Side-chain swaps in a nanobody against Nodulation protein L

The target is Nodulation protein L: MPLKPLMRIHDPESLARGEREFSAEFRAMSQRVLRATELTSRLNVLPFEDEAGKAALFEQLFGQPLPKRVTIYPPFYTDHGLRLELAERVFINQGCTFLDYAGIRLGAGVMVGPKATFITMSHPVDPGERRLYLTGAPIEVEENVWIGAGATLLPGVRIGRDAVIAAGAVVADDVPAASLVAGPKAAVLRQW

The starting nanobody, numbered sequentially along its chain, is: QVQLVESGGGLVQAGGSLRLSCAASGFDIEYYKMAWYRQAPGKEREWVAAISVDLDSPKYADSVKGRFTISRDNAKNTVYLQMNSLKPEDTAVYYCYVSLDSTYWGQGTQVTVSA

Co-folded model of the target and the binder:
Amino acid sequence: MPLKPLMRIHDPESLARGEREFSAEFRAMSQRVLRATELTSRLNVLPFEDEAGKAALFEQLFGQPLPKRVTIYPPFYTDHGLRLELAERVFINQGCTFLDYAGIRLGAGVMVGPKATFITMSHPVDPGERRLYLTGAPIEVEENVWIGAGATLLPGVRIGRDAVIAAGAVVADDVPAASLVAGPKAAVLRQW
Amino acid sequence: QVQLVESGGGLVQAGGSLRLSCAASGFDIEYYKMAWYRQAPGKEREWVAAISVDLDSPKYADSVKGRFTISRDNAKNTVYLQMNSLKPEDTAVYYCYVSLDSTYWGQGTQVTVSA
Repeated sequence: MPLKPLMRIHDPESLARGEREFSAEFRAMSQRVLRATELTSRLNVLPFEDEAGKAALFEQLFGQPLPKRVTIYPPFYTDHGLRLELAERVFINQGCTFLDYAGIRLGAGVMVGPKATFITMSHPVDPGERRLYLTGAPIEVEENVWIGAGATLLPGVRIGRDAVIAAGAVVADDVPAASLVAGPKAAVLRQW
Repeated sequence: QVQLVESGGGLVQAGGSLRLSCAASGFDIEYYKMAWYRQAPGKEREWVAAISVDLDSPKYADSVKGRFTISRDNAKNTVYLQMNSLKPEDTAVYYCYVSLDSTYWGQGTQVTVSA
């Protein structure tokens, strides 16, 4: 199912006048992207043992303190942060990226392997529309899901309870509960 | 100019209720997570509640779950904290908070709960 329009990039009255001023919502998002980038740039250079410094930056990134027993190992990347909802006991390994403007929810006990990527926003594929609005849909990950290293979750997917996403998988469709999904495995092509 | 102005604090007996308001100006709250914090005398400021952009899942500190409700009215650009079953331990200055291009706090409103 195609992603729905989520946000106009330009003010419609401005476009009607032959101008290209940004919409209020797009300006707000852009302003937040700059703030989130500044915060993650500071977070990602803190010494490992500076727990108070990390906690303070995560609080500003999420607009609230981390929930109980949530662990995030830097480097951590987000272009927003305020729409990433973490339940208790979530674990996020190094190098993960959350493009969370349309919403990301990680259920209790979710484990995220290193360098996983979560994408909730996109552009229209039509070249004539590509710069007119953003599309998007939320990502929802149920309890006790294990997301493998380097996995990519695309907009609008729901991952059922207890599922496993194998390393490097690209998830474009919903995953049933208690399922393992994977992409193609490496194969021997030559020996010498 | 971003401003947050809290109101609705006061003196109340244990078991009573108060409703705090945070009127925001200089930005549209509908695009941001809004939060309440509190600071009791001699203690560090602590988080109380937050409400996400989509009102999907308000979050609460364990000490206030079931007693406090955060809500908002985007048309009035205002966030609320309904505080029920108040305890003396809830006595604090309550602050509205937003993280956007910088961190912004309101001036605070005093809540005092007498035994």

All structures here are model-generated, and every effect on binding is predicted from them rather than measured.

Should L100I be considered a gain-of-binding variant of the starting design?

Result: No, it is predicted to lose a great deal of binding. The binder's L100, in CDR3, only grazes the target helix bearing Q31, R32 and R35, yet with isoleucine the complex cannot be modelled with confidence. Such light contacts do not explain the loss. Isoleucine branches next to the backbone, which may disturb the loop's shape. The starting design remains the best so far.

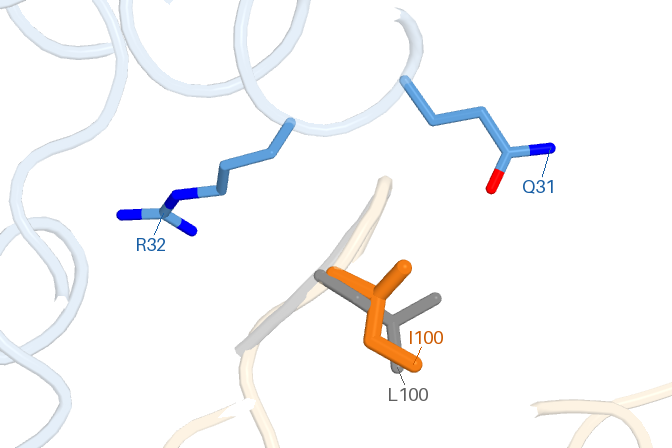
L100I is shown beside target Q31 and R32, with the old side chain gray, the new one orange and the target's residues blue. Dashes in these pictures mark polar contacts in a single prediction; the description keeps to bonds found in a majority of the models.

Does T103E reduce how well the binder holds onto the target?

Result: No, the predicted hold becomes much firmer. In CDR3, the binder's T103 hydrogen-bonds to target Q60. Glutamate still rests against Q60 and adds a salt bridge with target R35. Its longer reach and negative charge probably suit this arginine-bearing helix, and the gain comes despite a lost salt bridge between binder D62 and target K68. T103E is carried forward.

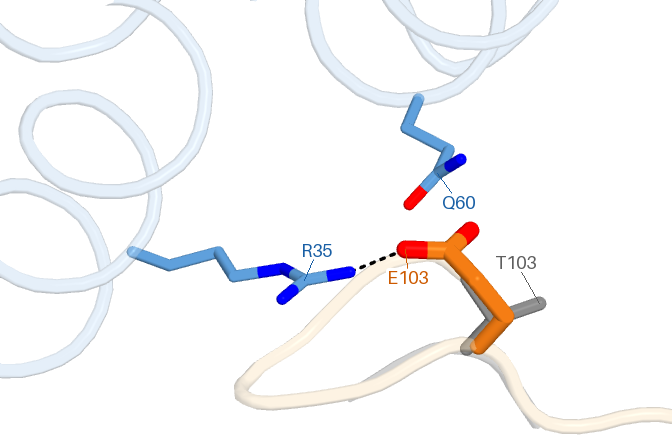
T103E is shown with target R35 and Q60.

What effect does S52T have on binding to the target?

Result: Unfavourable, as predicted binding suffers. The binder's S52, in CDR2, hydrogen-bonds to target E85, whereas threonine merely brushes L82 and E85. Both have a hydroxyl, but the added methyl group may keep it from lining up with the carboxylate. Serine stays.

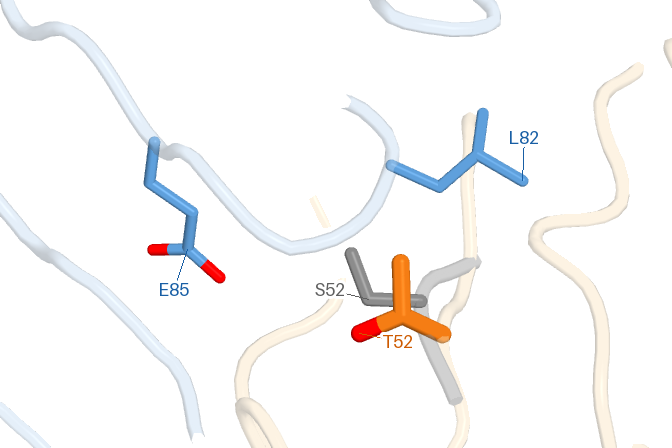
S52T is shown with target L82 and E85.

If we swap in V53W, does the binder hold onto the target any differently?

Result: Not really, the predicted hold is about the same. The binder's V53, in CDR2, lies against target R83, and the larger tryptophan reaches A102 as well. Binder D54 switches its salt bridge from target R83 to R105, and binder D62 regains target K68. However, binder K33 leaves target L82 and binder L55 leaves target E85. These gains and losses seem to cancel, and the swap is not kept.

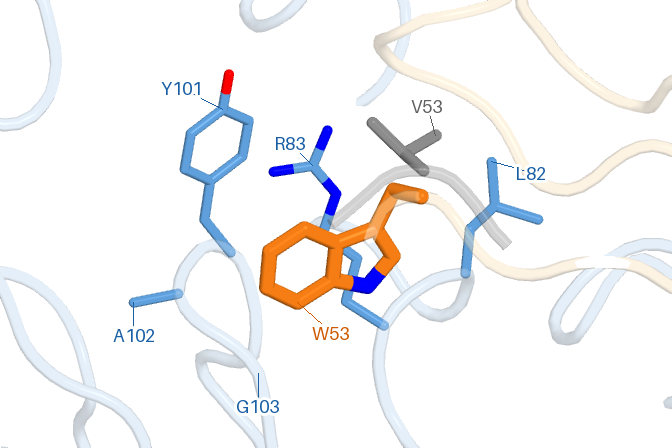
V53W is shown among target L82, R83, Y101, A102 and G103.

Does V53W+L100Y retain, exceed or fall short of the binding of the best design so far?

Result: It is predicted to exceed it. Binder W53 leans on target R83, as valine does, while the K33 contact with L82, the D54 bridge to R83 and the L55 contact with E85 again disappear. In CDR3, the glancing touch of L100 gives way to a backbone hydrogen bond between Y100 and target R32. Since V53W alone is neutral, the gain points to L100Y, by itself or in concert with the tryptophan. Tyrosine may help position the loop against the helix. Both swaps join T103E in the best design so far.

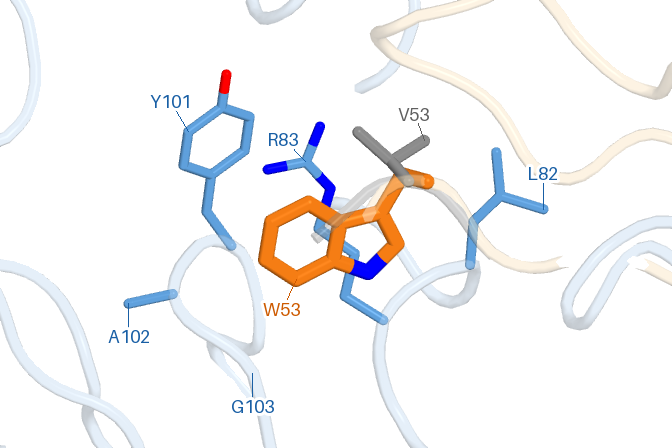
The V53W swap of this pair is shown near target L82, R83, Y101, A102 and G103.

Should Y31N+Y100N be considered a gain-of-binding variant?

Result: No, its predicted effect is about neutral. In CDR1, asparagine gives up the contacts that binder Y31 makes with target E25 and A28 but keeps the backbone hydrogen bond to R83. Binder N100 likewise keeps its backbone bond to target R32, although neighbouring S99 loses its own. Backbone bonds need no aromatic ring, which may be why the pair is tolerated. Both tyrosines stay.

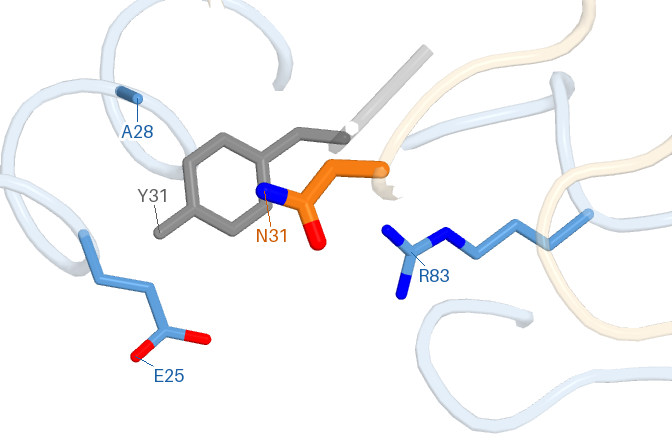
The Y31N swap is shown with target E25, A28 and R83.

Does S52N+Y100E weaken the binder's hold on the target?

Result: Yes, the predicted hold is greatly reduced. Binder S52 by now only skims target E85. Asparagine instead hydrogen-bonds to the backbone of target L82, and binder K33 regains contact with L82 too. Binder E100, however, loses the backbone bond to target R32 and forms no salt bridge with R32 or R35, so nearby positive charge does not guarantee an acid a partner. The lost bond may matter, but the two swaps' effects cannot be separated. Neither is kept.

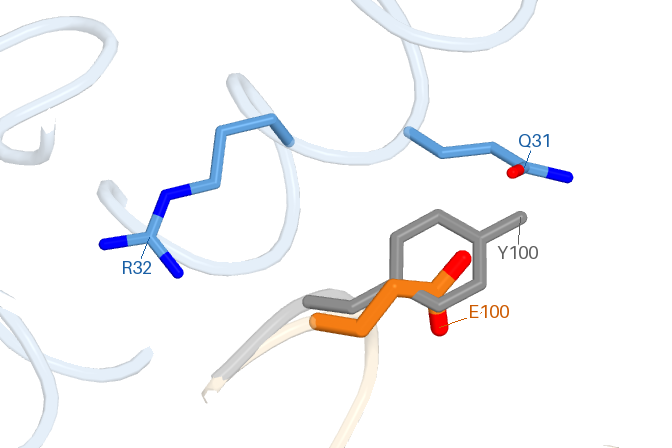
The Y100E swap is shown beside target Q31 and R32.

How would you characterise the effect of Y31K+S52Y on binding?

Result: Very unfavourable, with predicted binding falling sharply. No reliable arrangement of the complex emerges, so the new contacts are unknown. Lysine replaces the binder ring that lies against target E25 and A28, and tyrosine puts a large ring where a small serine sits near target E85. Crowding at binder position 52 is plausible, given that even threonine fares worse there, but either swap could be responsible. The pair is dropped.

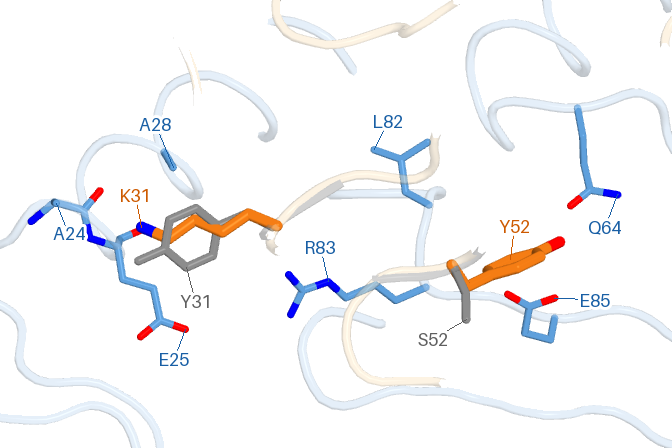
Y31K+S52Y is laid onto the earlier design's pose, near target A24, E25, A28, Q64, L82, R83 and E85.

With Y97L+S99D swapped in, does the binder hold on any differently?

Result: Yes, it is predicted to lose much of its hold, and the model cannot place it confidently. Both positions are in CDR3. Binder Y97 covers target G63, where the absence of a side chain lets a flat ring come close. Binder S99 hydrogen-bonds to target R32 through both backbone and side chain, and it sits against Q60 and bonds to that residue's backbone. Leucine may cover the glycine poorly, and aspartate may not fit the serine's network. Neither swap is carried forward.

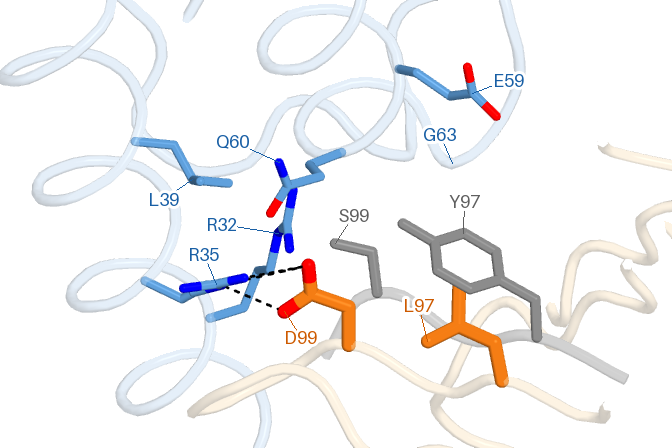
Y97L+S99D is shown with target R32, R35, L39, E59, Q60 and G63.

Does K33R match, surpass or fall short of the best design so far?

Result: It roughly matches it in predicted binding. The binder's K33, in CDR1, hydrogen-bonds to target Q64 and the backbone of F62, and touches G63 and Q64. Arginine, with more hydrogen-bond donors, reaches the backbones of both F62 and L82 and forms a salt bridge with E85, while binder S52 also bonds to E85. The Q64 hydrogen bond and the G63 contact go, as does binder Y31's contact with target A28. The exchange appears even, and lysine stays.

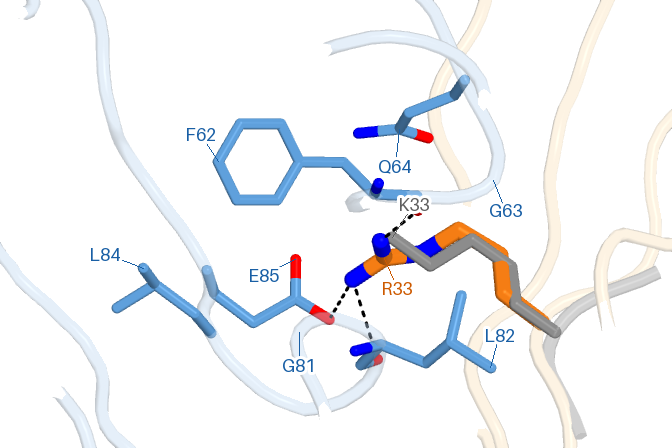
K33R is shown among target F62, G63, Q64, G81, L82, L84 and E85.

Is Y100I a gain-of-binding variant?

Result: No, the predicted loss is large. Binder I100 keeps the backbone bond to target R32, and binder D101 even gains a hydrogen bond to target Q31. Binder S99 loses its backbone bond to R32, but that also happens in the neutral Y31N+Y100N variant, so the contacts do not account for the drop. Isoleucine now fares badly here twice, whereas leucine, tyrosine and asparagine are accommodated, which suggests that branching beside the backbone strains the loop. Y100 stays.

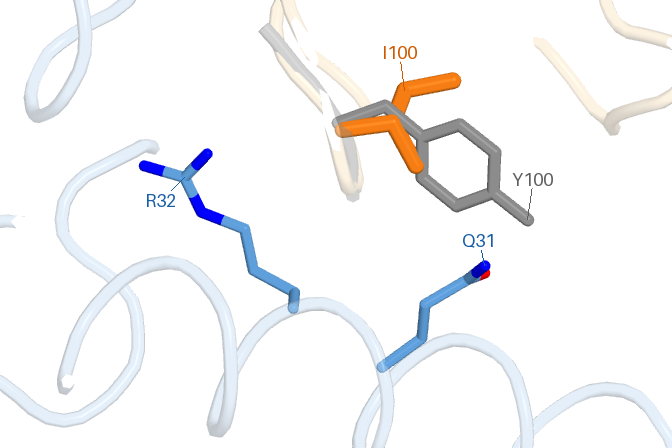
Y100I is shown beside target Q31 and R32.

Does W53V+E103T, which restores two starting residues, reduce the binder's hold?

Result: Yes, the hold is predicted to weaken. Binder V53 still meets target R83, though binder Y31 loses its backbone bond to that residue. Binder T103 hydrogen-bonds to target R35 and Q60 but cannot supply glutamate's salt bridge. The earlier single swaps make the lost charge pair the likelier cause, although this variant does not isolate it. W53 and E103 remain.

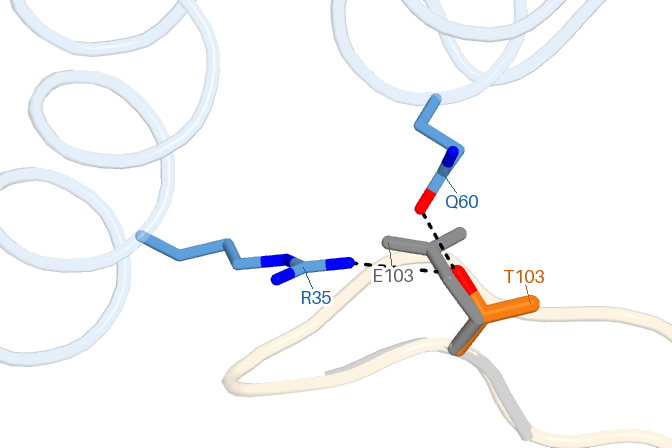
The E103T swap is shown with target R35 and Q60.

What does S99L+Y100P do to binding?

Result: It is strongly unfavourable, and predicted binding suffers badly. The model finds no trustworthy fit. Leucine removes the hydroxyl from binder S99, which links target R32 and Q60. Proline restricts the backbone at binder position 100, where tyrosine bonds to R32 through its main chain. Either could upset this stretch of CDR3, and both are discarded.

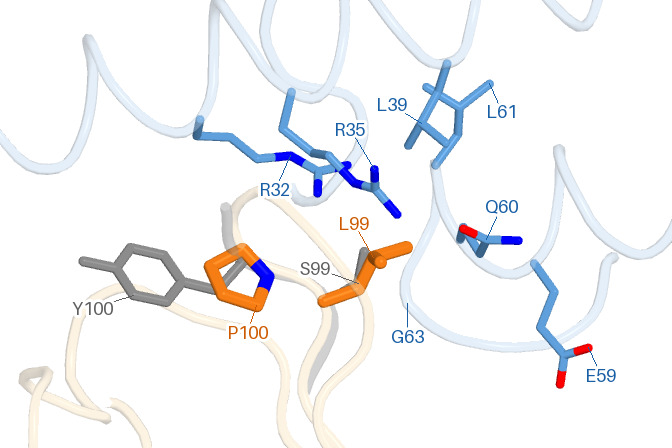
S99L+Y100P is laid onto the earlier design's pose, near target R32, R35, L39, E59, Q60, L61 and G63.

If we swap in K33R+L55G, does the hold on the target change?

Result: Yes, the binder is predicted to hold on better. Binder R33 keeps lysine's bond to the backbone of target F62 and its contact with Q64, and adds a bond to the backbone of L84 and a salt bridge with E85. Neither leucine nor glycine at binder position 55 touches the target steadily, but the surrounding CDR2 gains contacts: W53 with target G103, D54 with R105 through a salt bridge, and S57 with E85. Binder Y31 again leaves target A28. Since K33R alone is neutral, glycine probably contributes, perhaps by letting the loop settle closer, though it may need the arginine. Both swaps are carried forward.

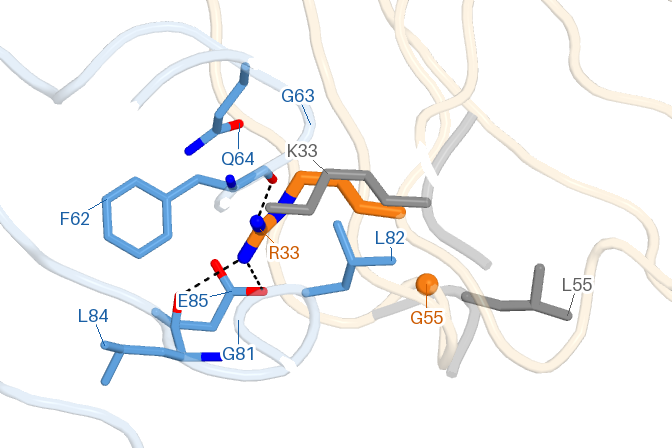
K33R+L55G is shown with target F62, G63, Q64, G81, L82, L84 and E85.

Does K59L+Y97W retain, exceed or fall short of the binding of the best design so far?

Result: It falls far short in the prediction, with no dependable placement on the target. The binder's K59, in CDR2, forms a salt bridge with target E85 and a hydrogen bond to the backbone of L86, and a leucine side chain can make neither. Tryptophan may also be too bulky where binder Y97 lies over target G63. The share of each swap is unknown, and neither is kept.

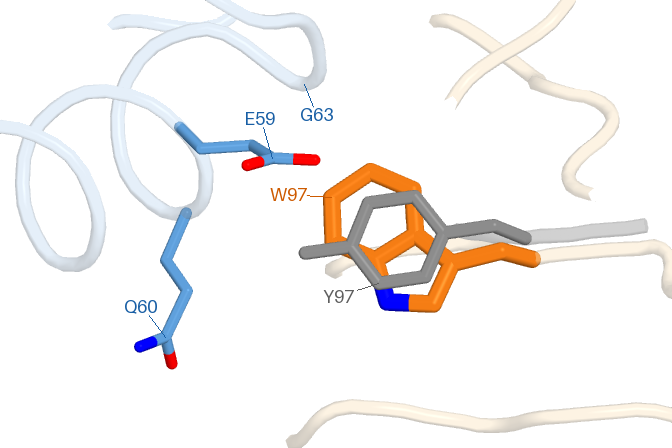
The Y97W swap is shown with target E59, Q60 and G63.

Should Y97L+S99T be considered a gain-of-binding variant?

Result: No, it is predicted to lose binding heavily, and its position on the target is uncertain. Threonine preserves the hydroxyl of binder S99, but its methyl group may crowd the space between target R32 and Q60. Leucine again removes the ring over target G63. Y97L is shared with an earlier large loss but is never tested alone, so the cause remains open. The pair is not adopted.

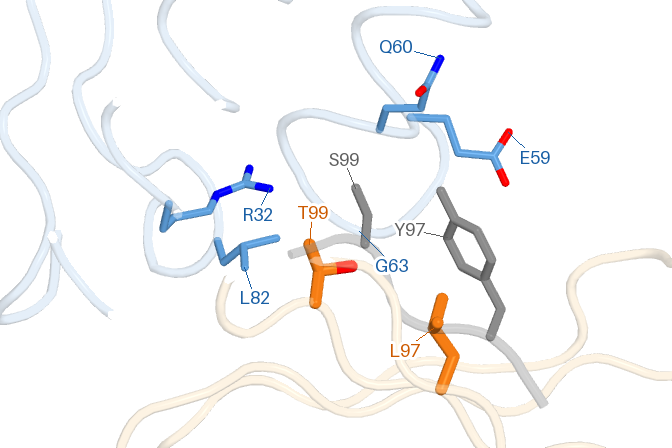
Y97L+S99T is shown with target R32, E59, Q60, G63 and L82.

The best design overall carries K33R+V53W+L55G+L100Y+T103E. It has a confidently modelled interface and is predicted to bind far better than the start.

Its sequence is: QVQLVESGGGLVQAGGSLRLSCAASGFDIEYYRMAWYRQAPGKEREWVAAISWDGDSPKYADSVKGRFTISRDNAKNTVYLQMNSLKPEDTAVYYCYVSYDSEYWGQGTQVTVSA

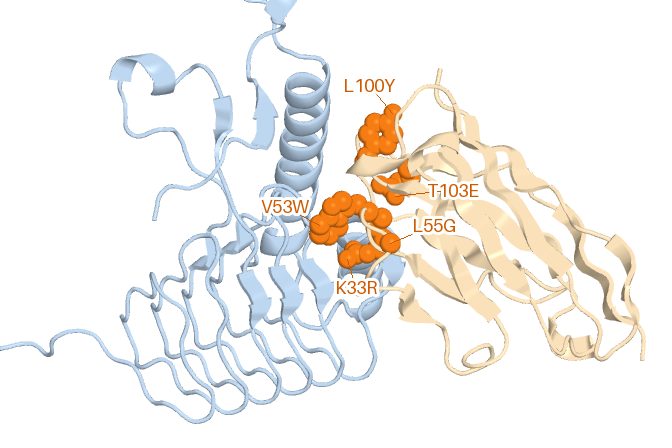
The whole final complex is shown with the target pale blue, the binder pale orange and the side chains that differ from the start as orange spheres.

Against this target, the predictions most clearly favour glutamate at binder position 103, paired with target R35. They also favour a CDR3 that hydrogen-bonds to target R32 and Q60, with a small serine at 99, tyrosine at 100 and the Y97 ring over target G63. Every variant that alters 97 or 99 fares far worse, though always with two swaps at once. In the framework, binder Y37 bonds to target E59 and W47 rests on P65, but neither is tested.

Around target E85, the predictions favour positive side chains at binder 33 and 59, serine at 52 and a flexible glycine at 55, with R33 and G55 helping as a pair. Binder D54 then meets target R105, and W53 lies against target R83, although tryptophan brings no gain alone. The rings at binder 31 and 100 can give way together to asparagine with little predicted change. The predictions argue against isoleucine at 100 and threonine at 52 and, less certainly, against glutamate or proline at 100, larger residues at 52 or 99, and removing the charge at 59.